Mutating a minibinder against ArcA

The starting design is a 79-residue, three-helix minibinder that rests two helices against the response regulatory domain of Escherichia coli ArcA. All structures and binding changes here are computational predictions, not measurements.

Target sequence: HILIVEDELVTRNTLKSIFEAEGYDVFEATDGAEMHQILSEYDINLVIMDINLPGKNGLLLARELREQANVALMFLTGRDNEVDKILGLEIGADDYITKPFNPRELTIRARNLL

Starting design: SKTDVMYGVHVAYEEAKYLTRQYIKDEAIKEEVLRKARKIFNKYARKVMKEDDYDKQVEYLEKAVAEFLKVYEEGLRAQ

The two are predicted to dock like this:
């Protein structure tokens, strides 16, 4: 089970389509409240999270995730967001990928975390 | 496949945002072009997701790019 936390429809639906084509069950959240609800209801193995979510900072949500569940975490980062990569690794993210992502790289990195 | 076309929409939208941020310098015009780009790409992404015909899916991607370019070029001229 994979949870995608992303507010942008194009990105979220592209990720969903890629992972469903690979045979994964995919859950979606657009913010931290939806993320917490899904984590409480379902057994999630990997969270893919955009660092730049509206409202609560994605890095803060990742820290909350680490306290709530033992799940793998991959960040999505923007093209010019090198500082966020470093901070993500300090929070204990397992991996990251830069947008626009390569679908093969994305699925290989996700498989390695599962 | 539909996944391939959705990936194309993702790449095009990321490139649209990059071009706007790099070459439109007026902040008000930049924000308006970014806002319009988001609406355009969301509209056509929804159409791709609901469409079963591959040729029509590709047509929607092409329309999204064409609509964005019109908005982008108008933004460039306005600054």
């Amino acid at each position: 089970h994979i949870l995608i936390v992303e507010d942008e429809l194009v990105t979220r639906n592209t990720l969903k389509s890629i992972f469903e084509a690979e045979g994964y069950d995919v859950f979606e959240a657009t913010d931290g409240a939806e993320m917490h609800q899904i984590l409480s209801e379902y057994d999630i193995n990997l969270v893919i999270m955009d660092i730049n979510l509206p409202g609560k900072n994605g890095l803060l949500l990742a820290r909350e995730l680490r306290e709530q569940a033992n799940v793998a975490l991959m960040f999505l980062t923007g093209r010019d967001n090198e500082v966020d990569k470093i901070l993500g690794l300090e929070i204990g993210a397992d991996d990251y990928i830069t947008k626009p992502f390569n679908p093969r790289e994305l699925t290989i990195r996700a498989r390695n975390l599962l | 496949s539909k996944t391939d076309v959705m990936y194309g929409v993702h790449v095009a939208y990321e490139e649209a945002k990059y071009l706007t941020r790099q070459y439109i310098k007026d902040e008000a015009i930049k924000e308006e072009v970014l806002r319009k780009a988001r609406k355009i790409f969301n509209k056509y992404a929804r159409k791709v997701m609901k469409e079963d015909d591959y040729d029509k899916q590709v047509e929607y991607l092409e329309k999204a790019v064409a609509e964005f370019l019109k908005v982008y070029e108008e933004g460039l001229r306005a600054q």

Helix 1 supplies most of the interface. Binder Thr3 and Met6 lie along the target helix bearing Asn13, Thr14 and Ser17, while binder Tyr7 and His10 hydrogen-bond to the backbone of target Phe101 in a neighboring loop. From helix 2, binder Arg38 forms salt bridges with target Asp7 and Glu8.

The first design is Thr3Asn + Val9His + Met49Glu. Binder Thr3 hydrogen-bonds to target Ser17, while the valine and methionine touch target Val10 and Asn13, respectively. Predicted affinity decreases sharply. No reliable pose emerges, but putting polar groups at two nonpolar contacts may be costly.

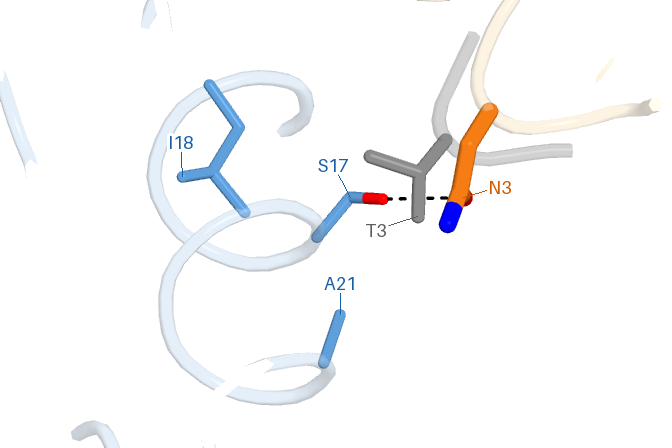
Thr3Asn near target Ser17, Ile18 and Ala21, with the old side chain gray, the new one orange and target residues blue. In every panel, a dashed line is a polar contact in that particular model; some don't hold up in repeat predictions, and the text doesn't count them.

Glu15Tyr + Arg38Val + Met49Tyr changes the glutamate paired with target Arg79, the arginine paired with target Asp7 and Glu8, and the methionine against target Asn13. It comes out far behind the start in the prediction. Its placement is uncertain, though removing those salt bridges is a plausible cause.

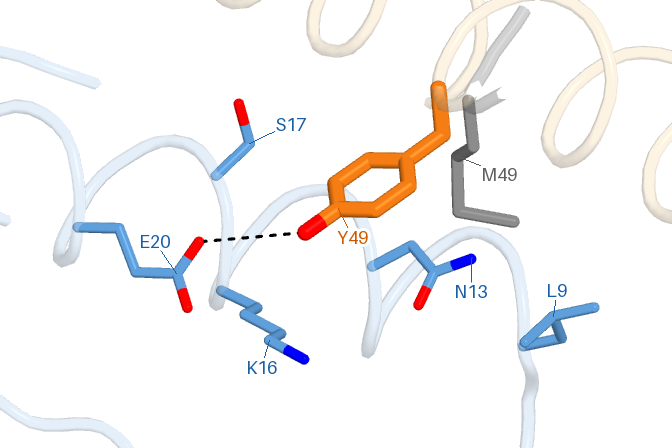
Met49Tyr near target Leu9, Asn13, Lys16 and Ser17.

Next is His10Ser + Arg46Trp + Met49Leu. Binder His10 nestles against target Thr14, Lys99, Pro100 and Phe101, and the other two touch target Leu9 and Asn13. The design is expected to be a much weaker binder. It has no dependable pose, but serine may be too small to fill the histidine's place.

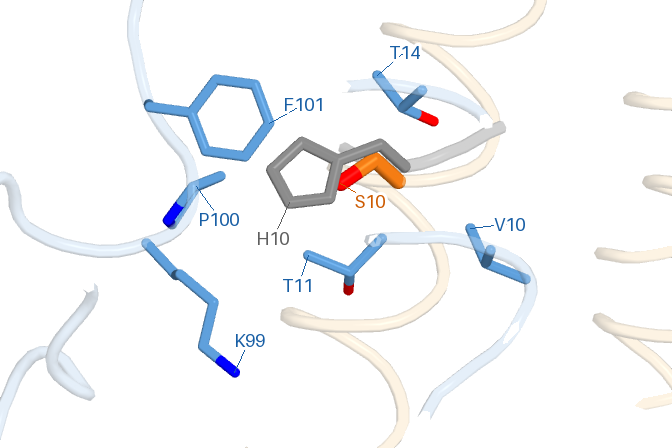
His10Ser among target Thr14, Lys99, Pro100 and Phe101.

Asn42Asp + Ala66Glu alters a helix 2 asparagine that grazes target Leu9 and Val10, and a helix 3 alanine with no lasting target contact. The pair is predicted to boost binding and becomes the running best. Neither new residue adds a contact, but binder Arg38 now hydrogen-bonds to the backbone of target Asp7 and leans on target Glu8. The aspartate, one turn away, may help position that arginine.

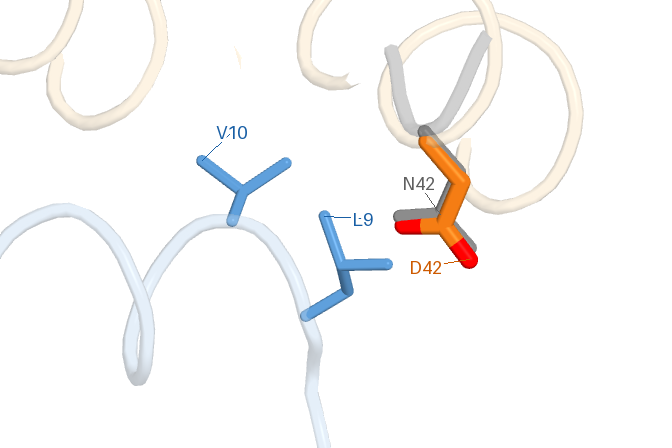
Asn42Asp beside target Leu9 and Val10.

On that background comes Glu27Lys + Ala45Phe + Gln57Met. Binder Ala45, on helix 2, just brushes target Leu9 and Val10, and the others have no persistent target contact. Predicted affinity decreases greatly. With no trustworthy pose, the contacts cannot explain why.

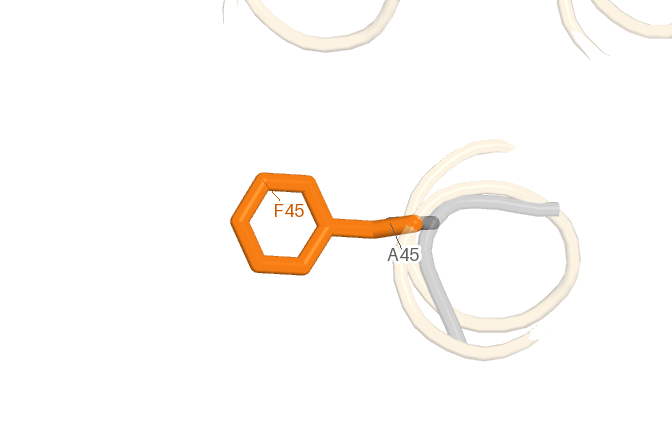
Ala45Phe, with the old binder laid onto the new pose.

In Met6Gln + Tyr18Trp, the original methionine rests on target Asn13 and the tyrosine on target Arg79. This design is predicted to bind far more weakly. The glutamine gains a hydrogen bond to target Ser17 and the tryptophan one to target Asp80, but binder Thr3 loses its hold on target Ser17 and Ile18. The new bonds may not repay that loss.

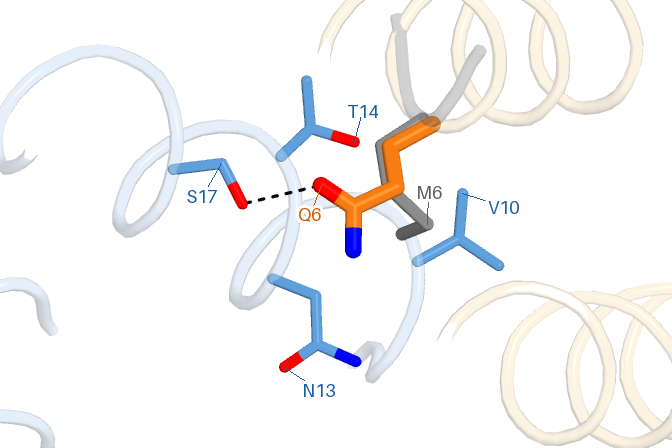
Met6Gln beside target Val10, Asn13, Thr14 and Ser17.

Glu14Tyr + Arg38Asn + Asp42Met replaces the glutamate against target Lys99 and Pro100, the arginine bonded to target Asp7, and the aspartate near target Leu9. It falls far behind in the prediction, without a settled pose. Losing the arginine's charge beside an acidic loop is again a possible reason, though it is never tested alone.

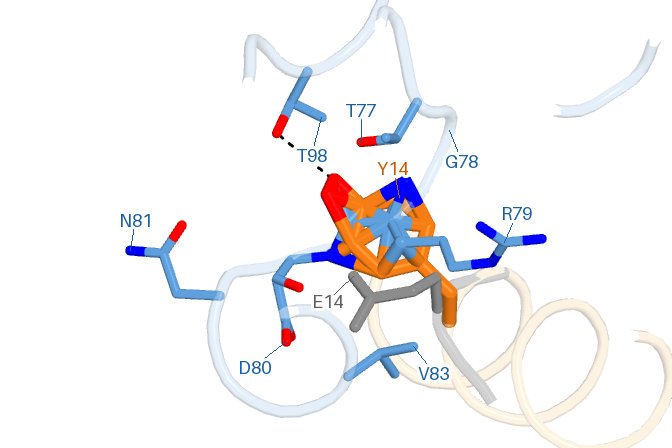
Glu14Tyr, with the old binder laid onto the new pose, near target Thr77, Arg79, Asp80 and Thr98.

In Gln22Arg + Phe41Met + Arg46Leu, the original glutamine has no regular target partner, the phenylalanine skims target Val10, and the arginine lies against target Leu9. Predicted affinity increases slightly, and all three mutations join the running best. The contacts are essentially unchanged, but leucine may be a better nonpolar partner for target Leu9.

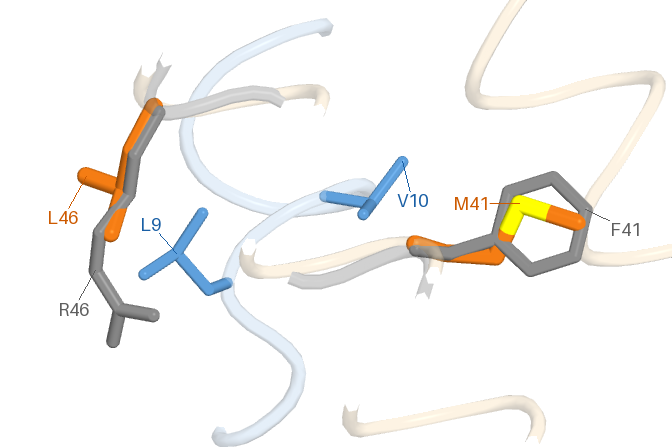
Arg46Leu and Phe41Met beside target Leu9 and Val10.

Val9Phe + Ala28Lys + Ala45Phe changes the valine on target Val10, an alanine off the interface, and the alanine brushing target Leu9 and Val10. The design is predicted to bind much more tightly and becomes the running best. Binder Phe45 now covers target Leu9, Val10 and Asn13, whereas binder Phe9 hardly reaches target Val10. Binder Met6 and Tyr7 add packing against target Ser17 and Phe101, respectively. Burying the hydrophobic patch probably helps, but Ala45Phe also appeared in an earlier, much poorer design, so its companions seem to matter.

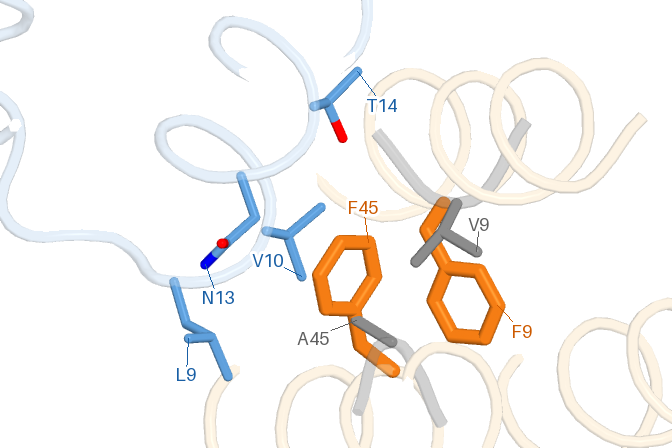
Ala45Phe and Val9Phe near target Leu9, Val10, Asn13 and Thr14.

Met6Ser + Asp42Leu replaces the methionine spanning target Asn13 and Ser17, and the aspartate that now rests on target Leu9. The pair is predicted to diminish binding greatly. The serine hydrogen-bonds to target Thr14 but loses the methionine's packing, and the leucine only grazes target Leu9. Binder Thr3 and Tyr13 also lose hydrogen bonds, suggesting that helix 1 sits less well.

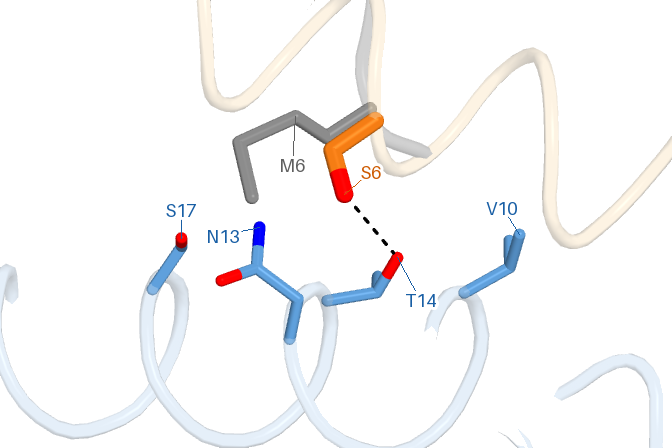
Met6Ser beside target Val10, Asn13, Thr14 and Ser17.

Met6Lys + Leu46Lys changes that same methionine and the leucine against target Leu9. The result is expected to be a weaker binder. Binder Lys6 hydrogen-bonds to target Asn13 and Ser17, and binder Lys46 still touches target Leu9, but binder Thr3 lets go of target Ser17. Again, polar contacts appear to be a poor trade for methionine's packing.

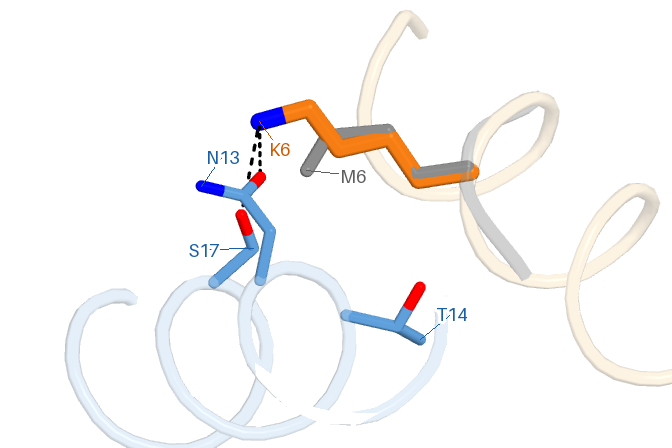
Met6Lys beside target Asn13, Thr14 and Ser17.

Thr3Ser + Glu14Trp + Phe45Val alters the threonine on target Ser17 and Ile18, the glutamate on target Lys99 and Pro100, and the phenylalanine over the hydrophobic patch. Predicted affinity decreases steeply. The tryptophan keeps the loop packing, but the serine loses the hydrogen bond and target Ile18, and the valine falls short of target Asn13. Binder Tyr7 also loses target Phe101. The two smaller side chains may leave the interface underfilled.

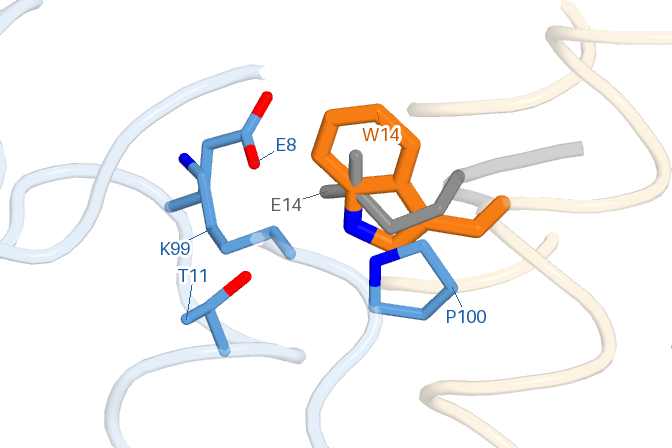
Glu14Trp near target Glu8, Thr11, Lys99 and Pro100.

Met6His + Glu15Asp + Phe45His changes two residues touching target Asn13 and the glutamate paired with target Arg79. The prediction puts it far behind the running best. The salt bridge survives, but binder His6 packs against target Thr14 instead of Asn13, and binder His45 misses target Leu9. The more polar rings probably cover this helix less effectively.

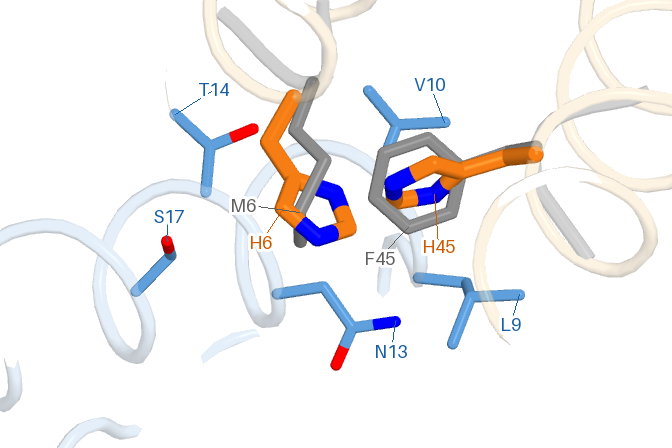
Phe45His and Met6His near target Leu9, Val10, Asn13, Thr14 and Ser17.

His10Tyr + Asp42Asn + Phe45Met replaces the histidine bonded to target Phe101 and two residues lying on target Leu9. Predicted affinity is about unchanged, so the running best stays. The tyrosine keeps the backbone hydrogen bond and trades target Lys99 for Thr11. The asparagine touches only lightly, while the methionine still covers target Leu9 and Val10. The main interactions seem preserved, although gains and losses could be cancelling.

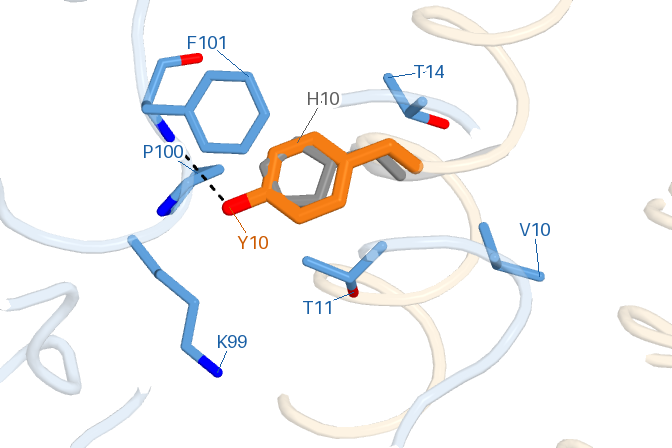
His10Tyr among target Thr11, Thr14, Lys99, Pro100 and Phe101.

The best design overall carries Val9Phe + Gln22Arg + Ala28Lys + Phe41Met + Asn42Asp + Ala45Phe + Arg46Leu + Ala66Glu. Its interface is modelled with confidence, and it is predicted to bind far more tightly than the start.

Final sequence: SKTDVMYGFHVAYEEAKYLTRRYIKDEKIKEEVLRKARKIMDKYFLKVMKEDDYDKQVEYLEKAVEEFLKVYEEGLRAQ

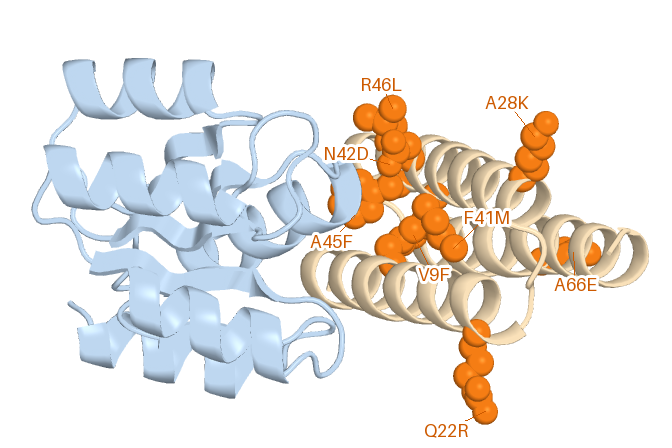
The final complex, with the target pale blue, the binder pale orange and side chains that differ from the start as orange spheres.

Because mutations came in groups, individual preferences remain inferences. The predictions favor nonpolar cover for target Leu9 and Val10, with phenylalanine or perhaps methionine at binder position 45 and leucine at 46. Along the same target helix, they favor binder Thr3 and Met6. At the target's Phe101 loop, they favor rings that both pack and hydrogen-bond to backbone, namely binder Tyr7 and histidine or tyrosine at position 10. The best design also keeps complementary charges, with binder Arg38 at target Asp7, binder Lys17 at target Glu8 and binder Glu15 at target Arg79. In the binder, the predictions disfavor polar replacements at position 6, small or polar side chains at 45, serine at 10 and removal of Arg38.